Target, riboflavin kinase from Mycobacteriales: MNLLGYAAGEIVRGEGRGAPMGFPTANIAAEDESRIPEDGVYFGWFTLADGDPPRGSLHPGTWLPTLVSVGENPTFDGRKRTVEAYVIDFDADLYGANAITELTHLVRKQEQFNSIDELIVAMNGDKASARELMSRYPARPQQS

Starting nanobody, numbered sequentially: EVQLVESGGGLVQAGGSLRLSCVASGIDISKNWLAWYRQPPGNERDWVATIVGNLKALADSVKGRFTVSRDNAKNTLYLQMNSLEPEDTATYYCWDYDDDIWGQGTLVTVSS

This is the structural model for those sequences.
């Protein structure tokens, strides 16, 4: 039990900024933001909620490793938290599915970037960190 | 005081059904991440089911046989277990992630 936070909700269309750079993400519309941790990039685990059809190799109750970018967008009434999951080694459309994601490790604190090249370097570093965590945790940890 | 208390375990024949209850006191669990885990004799606790808001997830080993639900009016989490198999024998625990509280467990024994 080493959760830094979690998010659950429907996968919606987001801004899609990661896809052209090779980082397609699934935006989780979390109605309860109280368990979303501070902004940053996290490693964790991602599943589909019961009742959803399978999407590629992912089915309800199967947990896949994921990177999750937590941030904010301005809204008319203030700020809205954003939760963008990049499910590792996964290549199927998640739009409209209901998902649950666990955030278990902080990979990178929130950063400002001066160029798209700096952002790409950071995102590739995030993937490398996730690969190391996957080696250390080849399956979602069980409780003991 | 704050606690979770499981009940409903017991001895049941293979193919039978049980409903486990997890009653929360001292806290409101209506919006929390709640889960059922089970610990077979001599083994680690295995994840069984999760409920978060209206979303649910169940482990592959129990899918189609178990269902998880929550009754907010009674501040209670349930696990309905149907078509029980000897491999389901375990101590079952409820867990509230938001408050980091476990129940004491209830033993389920499934005989063949």
């Amino acid at each position: 039990m080493n959760l830094l936070g979690y998010a659950a909700g429907e996968i919606v269309r987001g801004e899609g900024r990661g896809a052209p750079m090779g980082f397609p993400t699934a935006n989780i519309a979390a109605e309860d933001e109280s368990r979303i941790p501070e902004d940053g990039v996290y490693f964790g685990w991602f599943t589909l909620a019961d009742g959803d059809p399978p999407r590629g190799s992912l089915h309800p109750g199967t947990w896949l490793p994921t990177l999750v970018s937590v941030g904010e967008n301005p809204t008319f009434d203030g700020r809205k938290r954003t939760v963008e999951a990049y499910v590792i080694d996964f290549d199927a459309d998640l739009y409209g599915a209901n998902a649950i994601t666990e955030l278990t490790h902080l990979v990178r604190k929130q950063e400002q970037f001066n160029s798209i090249d700096e952002l790409i370097v950071a995102m590739n570093g995030d993937k490398a960190s996730a690969r190391e965590l996957m080696s250390r945790y080849p399956a979602r940890p069980q409780q003991s | 005081e704050v606690q979770l208390v499981e009940s409903g375990g017991g001895l049941v024949q293979a193919g039978g059904s049980l409903r486990l209850s997890c009653v929360a006191s001292g806290i409101d669990i209506s919006k929390n991440w709640l889960a059922w885990y089970r610990q077979p004799p001599g083994n680690e606790r295995d994840w069984v089911a999760t409920i978060v808001g209206n979303l649910k997830a169940l482990a592959d080993s129990v899918k189609g046989r178990f269902t998880v639900s929550r009754d907010n009016a009674k501040n209670t989490l349930y696990l309905q277990m149907n078509s029980l198999e000897p491999e389901d024998t375990a101590t079952y625990y409820c867990w509230d992630y938001d408050d980091d509280i476990w129940g004491q467990g209830t033993l389920v024994t499934v005989s063949s």

All structures and binding effects were predicted by computation, and none was measured.

## Step 1: p.Trp33Leu

The edit replaced Trp33 in the binder's CDR1, whose contacts were unknown because the starting design could not be placed reliably on the target. After p.Trp33Leu, the binder was predicted to bind far more tightly, and it became the working design. Leu33 lay against target Tyr6 and made a backbone hydrogen bond to it. The bulky indole may have prevented this close approach.

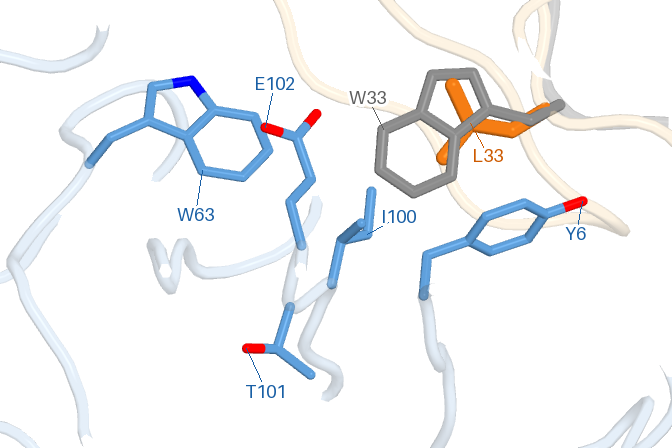
Binder edit p.Trp33Leu, with the old side chain gray, the new one orange, and target residues including Tyr6, Ile100 and Glu102 blue. Throughout, dashed lines are the polar contacts of just the one model drawn; the description keeps to bonds found in a majority of the models.

## Step 2: p.Ala57Val

Ala57 in CDR2 only grazed target Thr47, Leu48, Asp50 and Ile100. The valine variant outperformed the working design in predicted binding and was carried forward. Val57 rested on target Asp50 and Pro60, probably filling space that alanine left open. Binder Leu58 exchanged its packing against Asp50 for a backbone hydrogen bond, and binder Lys63 gained a salt bridge to the same aspartate.

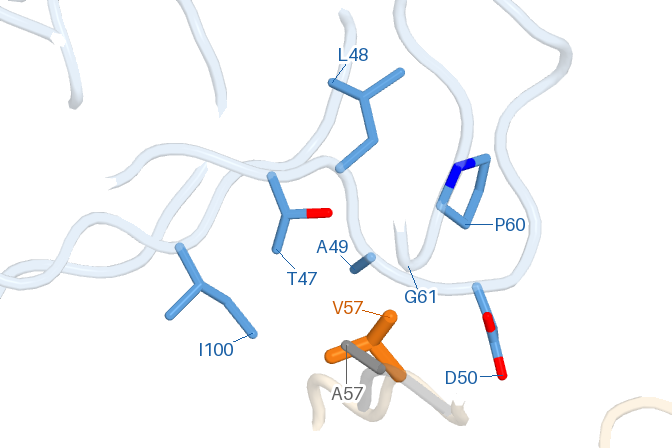
Binder edit p.Ala57Val with target Thr47, Asp50, Pro60 and their neighbors.

## Step 3: p.Leu58Asn

Leu58 in CDR2 met target Asp50 through a backbone hydrogen bond. For predicted binding, p.Leu58Asn was inconsequential, and leucine stayed. Asn58 kept that bond and added another to Asp50, while binder Val57 reached target Thr47. The added bond may only have repaid the cost of stripping water from the amide.

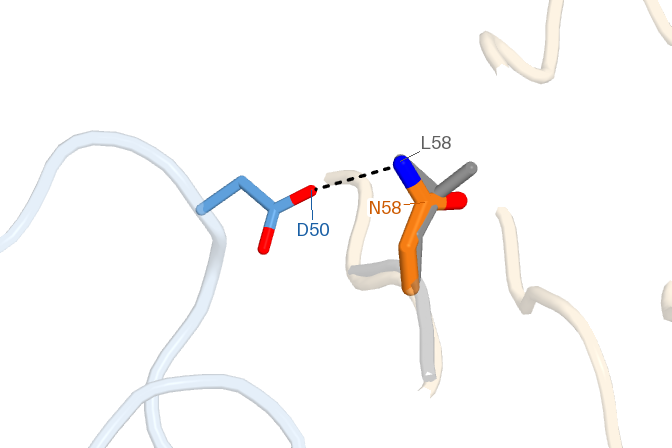
Binder edit p.Leu58Asn beside target Asp50.

## Step 4: p.Leu55Ile

Leu55 in CDR2 nestled against target Ala8, Ala49 and Asn98. Relative to the working design, p.Leu55Ile seemed to disfavor the modelled complex and was dropped. Ile55 kept those partners and added target Gly9 and Ile100, but binder Val52 lost contact with Ala8. Branching next to the backbone may have disturbed the loop's fit despite the wider contact.

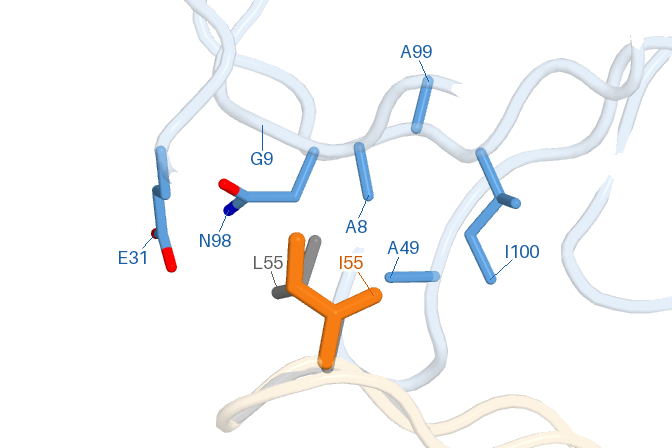
Binder edit p.Leu55Ile among target residues including Ala8, Gly9, Ala49, Asn98 and Ile100.

## Step 5: p.Asp100Asn

Asp100 in CDR3 had no consistent partner on the target. The predicted grip of the p.Asp100Asn variant neither tightened nor loosened, so aspartate remained. Asn100 brushed target Asn2, and binder Arg45 lost contact with target Gln143. The charge probably mattered little at this peripheral position.

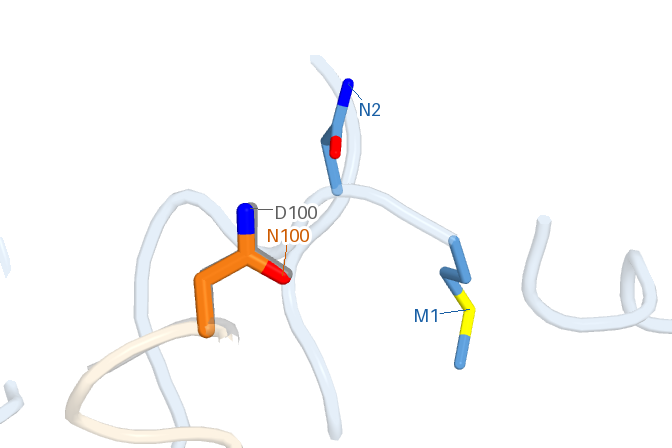
Binder edit p.Asp100Asn near target Met1 and Asn2.

## Step 6: p.Lys31Arg

Lys31 in CDR1 made glancing contact with target Tyr6 and Asp32. By prediction, p.Lys31Arg probably made no difference to binding, and it was not kept. Arg31 formed a salt bridge with Asp32, while binder Arg45 came away from target Gln143. Competition from water may have left the new ion pair worth little.

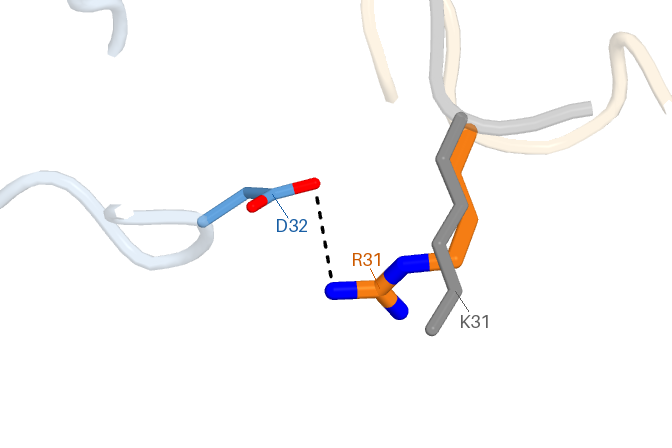
Binder edit p.Lys31Arg beside target Asp32.

## Step 7: p.Lys56Arg

Lys56 in CDR2 was hydrogen-bonded to target Asp50, backbone to backbone. After p.Lys56Arg, the binder was expected to bind as before, and lysine stayed. The bond persisted, binder Leu55 gained contact with target Ile100, and binder Arg45 lost target Gln143. Either side chain could presumably support a main-chain interaction.

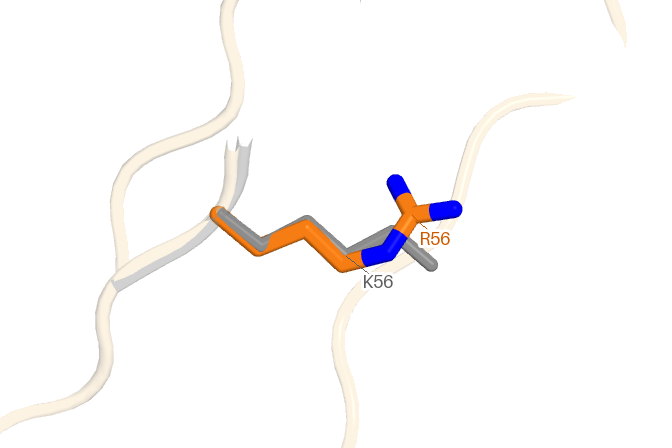
Binder edit p.Lys56Arg, with no target residue close enough to draw.

## Step 8: p.Leu55Val

This edit shortened binder Leu55, which sat against target Ala8, Ala49 and Asn98. In predicted binding, the variant fell far short of the working design and was discarded. Val55 touched target Ala8, Ala49 and Ile100 but no longer Asn98. Binder Val52 lost target Ala8, and binder Arg45 lost target Gln143. Valine likely combined isoleucine's awkward branching with too little reach.

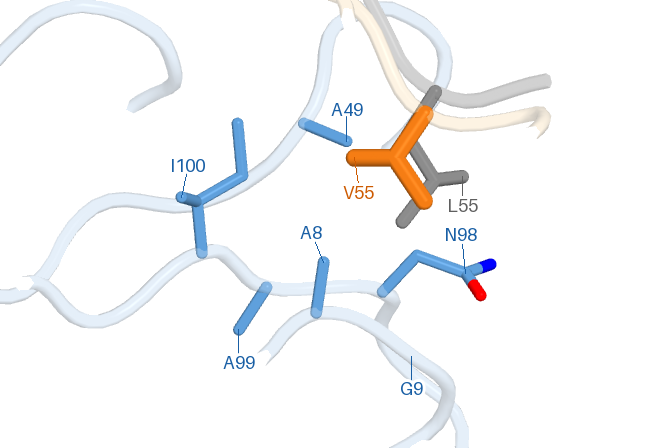
Binder edit p.Leu55Val among target residues including Ala8, Ala49, Asn98 and Ile100.

## Step 9: p.Tyr97Gly

Tyr97 in CDR3 leaned on target Leu3. For predicted binding, p.Tyr97Gly was beneficial, and it joined the working design. Gly97 hardly reached Leu3, but binder Trp95 now lay against that leucine. Binder Asp60 gained contact with target His59, while binder Tyr37 lost target Gln143. Removing the ring, or freeing the backbone, may have let the surrounding residues settle better.

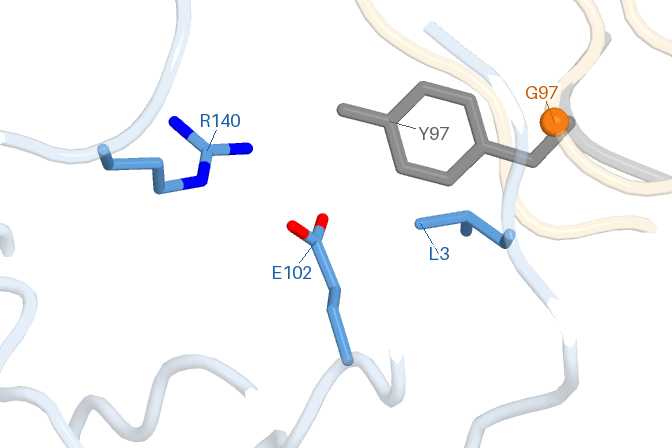
Binder edit p.Tyr97Gly with target Leu3, Glu102 and Arg140.

## Step 10: p.Asp100Leu

Binder Asp100 now skimmed target Met1 and Asn2. Relative to the working design, p.Asp100Leu seemed to leave modelled complex formation unaffected and was set aside. Leu100 only grazed target Leu3, probably burying too little surface to help. Binder Arg45 gained packing and a backbone hydrogen bond with target Gln142, binder Trp95 traded target Met1 for Gln143, and binder Asp60 stopped resting on target His59.

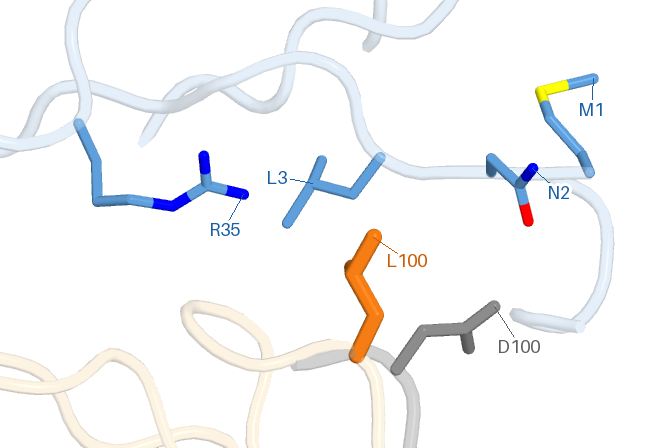
Binder edit p.Asp100Leu with target Met1, Asn2, Leu3 and Arg35.

## Step 11: p.Leu58Ile

Binder Leu58 still made its backbone hydrogen bond to target Asp50. The computed grip of the p.Leu58Ile variant was about the same, and leucine was retained. Ile58 preserved the bond, and binder Val57 shifted from target Asp50 to Thr47. Side-chain shape apparently counted for little here.

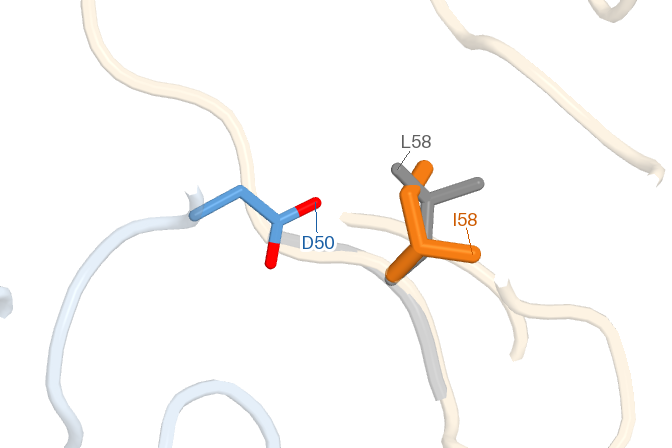
Binder edit p.Leu58Ile beside target Asp50.

## Step 12: p.Lys56Arg

This edit recurred with Gly97 in place, where binder Lys56 still paired with the backbone of target Asp50. It made no evident difference to predicted binding and was not adopted. Arg56 kept the hydrogen bond and no other contacts changed, again suggesting that the main chain did the work.

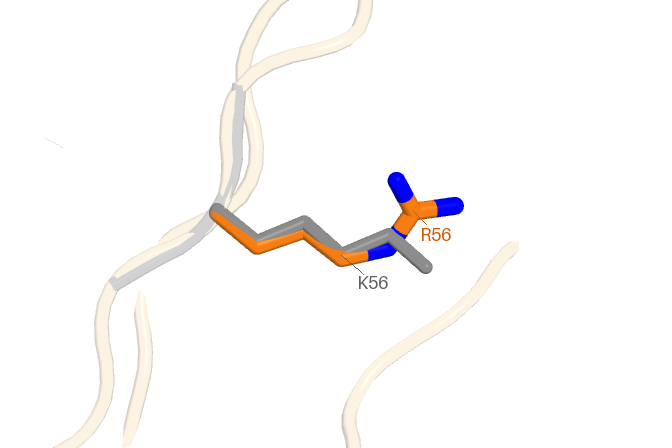
Binder edit p.Lys56Arg, without any target residue near enough to show.

## Step 13: p.Leu33Val

Binder Leu33 held target Tyr6 through packing and a backbone hydrogen bond. After p.Leu33Val, the binder was predicted to bind far more loosely, so leucine stayed. Val33 touched target Leu3 and Tyr6 but lost the bond. Binder Lys31 made a backbone bond to Tyr6 instead, and binder Asp100 met target Asn2. Binder Trp47, Asp60 and Trp95 lost their packing with target Arg140, His59 and Met1, respectively. The short, β-branched side chain may have shifted how the whole binder sat.

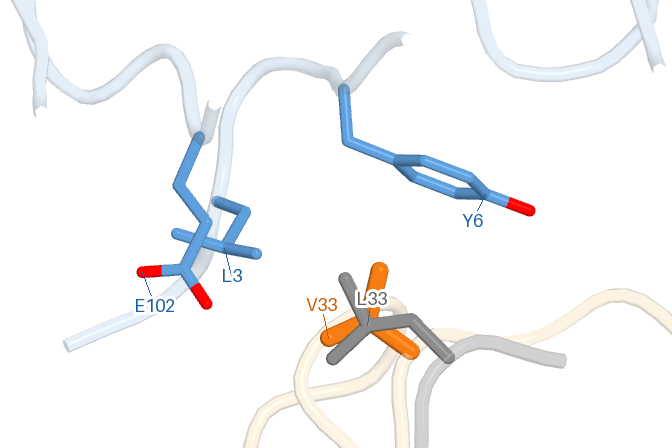
Binder edit p.Leu33Val with target Leu3, Tyr6 and Glu102.

## Step 14: p.Leu58Tyr

An aromatic residue replaced binder Leu58, a backbone partner of target Asp50. The variant matched the working design in predicted binding and did not replace it. Tyr58 lay against Asp50 without the hydrogen bond, and binder Lys63 lost its salt bridge. Binder Val57 moved from Asp50 to target Thr47 and Ile100. New packing perhaps offset the lost polar contacts.

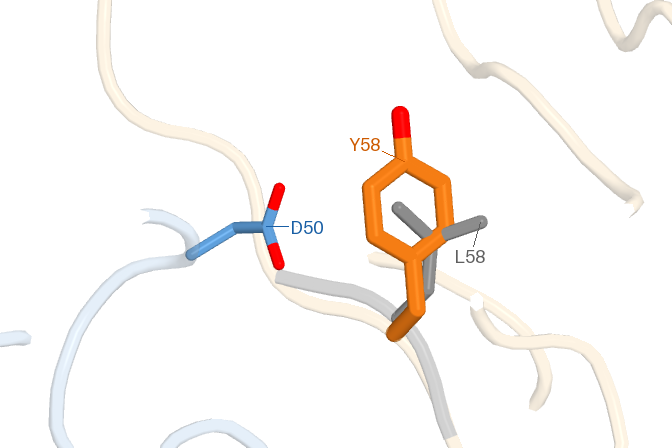
Binder edit p.Leu58Tyr beside target Asp50.

## Step 15: p.Leu33Met

An unbranched side chain replaced binder Leu33, which lay against target Tyr6 and hydrogen-bonded to it. For predicted binding, p.Leu33Met was neutral, and leucine remained. Met33 kept both interactions and reached target Glu102, while binder Trp47 lost target Arg140. Methionine probably fitted because it resembles leucine in size and also lacks a β-branch.

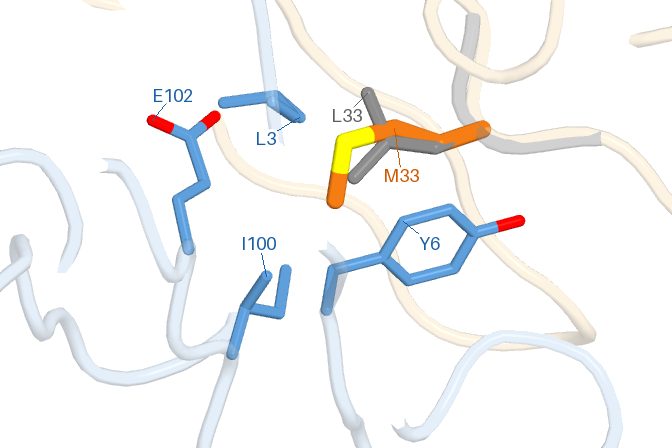
Binder edit p.Leu33Met with target Leu3, Tyr6, Ile100 and Glu102.

## Step 16: p.Val57Asn

Binder Val57 sat against target Asp50 and Pro60. Relative to the working design, p.Val57Asn seemed to disfavor the modelled complex and was rejected. Asn57 exchanged that packing for hydrogen bonds to target Thr47 and the backbone of target Gly61, and binder Asp60 no longer rested on target His59. The new bonds probably could not repay the lost nonpolar contact and the desolvation of the amide.

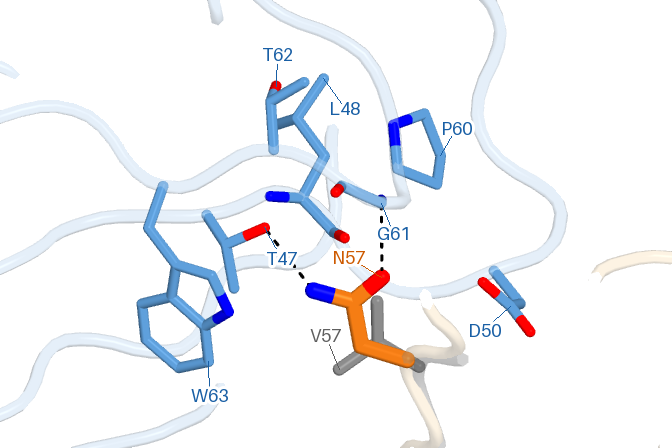
Binder edit p.Val57Asn among target residues including Thr47, Asp50, Pro60 and Gly61.

## The final design

The best design carried p.Trp33Leu + p.Ala57Val + p.Tyr97Gly. It had a confidently modelled interface and was predicted to bind far better than the start.

Final sequence: EVQLVESGGGLVQAGGSLRLSCVASGIDISKNLLAWYRQPPGNERDWVATIVGNLKVLADSVKGRFTVSRDNAKNTLYLQMNSLEPEDTATYYCWDGDDDIWGQGTLVTVSS

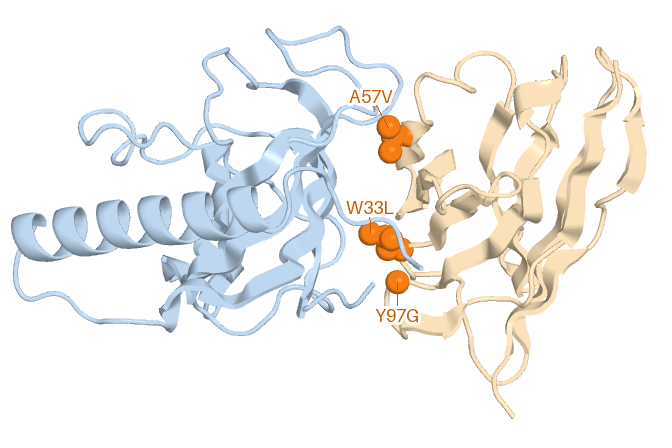
The final complex, with the target pale blue, the binder pale orange and the side chains that differ from the start as orange spheres.

## What the predictions favored

The predictions favored medium-sized hydrophobic side chains at the most sensitive binder positions. Position 33 suited leucine or methionine against target Tyr6. Position 55 suited leucine against target Ala8, Ala49 and Asn98, and position 57 suited valine against target Asp50 and Pro60. At binder position 97, near target Leu3, glycine was preferred to tyrosine.

Binder residues 56 and 58 held target Asp50 through backbone hydrogen bonds and tolerated the replacements tried, as did binder positions 31 and 100. Unedited residues, whose preferences remained untested, also carried the interface. Binder Val52 lay against target Tyr6, Ala8 and Ile100, binder Trp47 against target Gly61, Trp63 and Arg140, and binder Trp95 against target Met1 and Leu3. Binder Lys63 and Asp98 formed salt bridges with target Asp50 and Arg35, respectively.

The predictions argued against tryptophan or valine at binder position 33, β-branched residues at 55, and alanine or asparagine at 57. An added hydrogen bond at 58 or salt bridge at 31 brought no predicted gain, so nonpolar shape appeared the better guide for this target.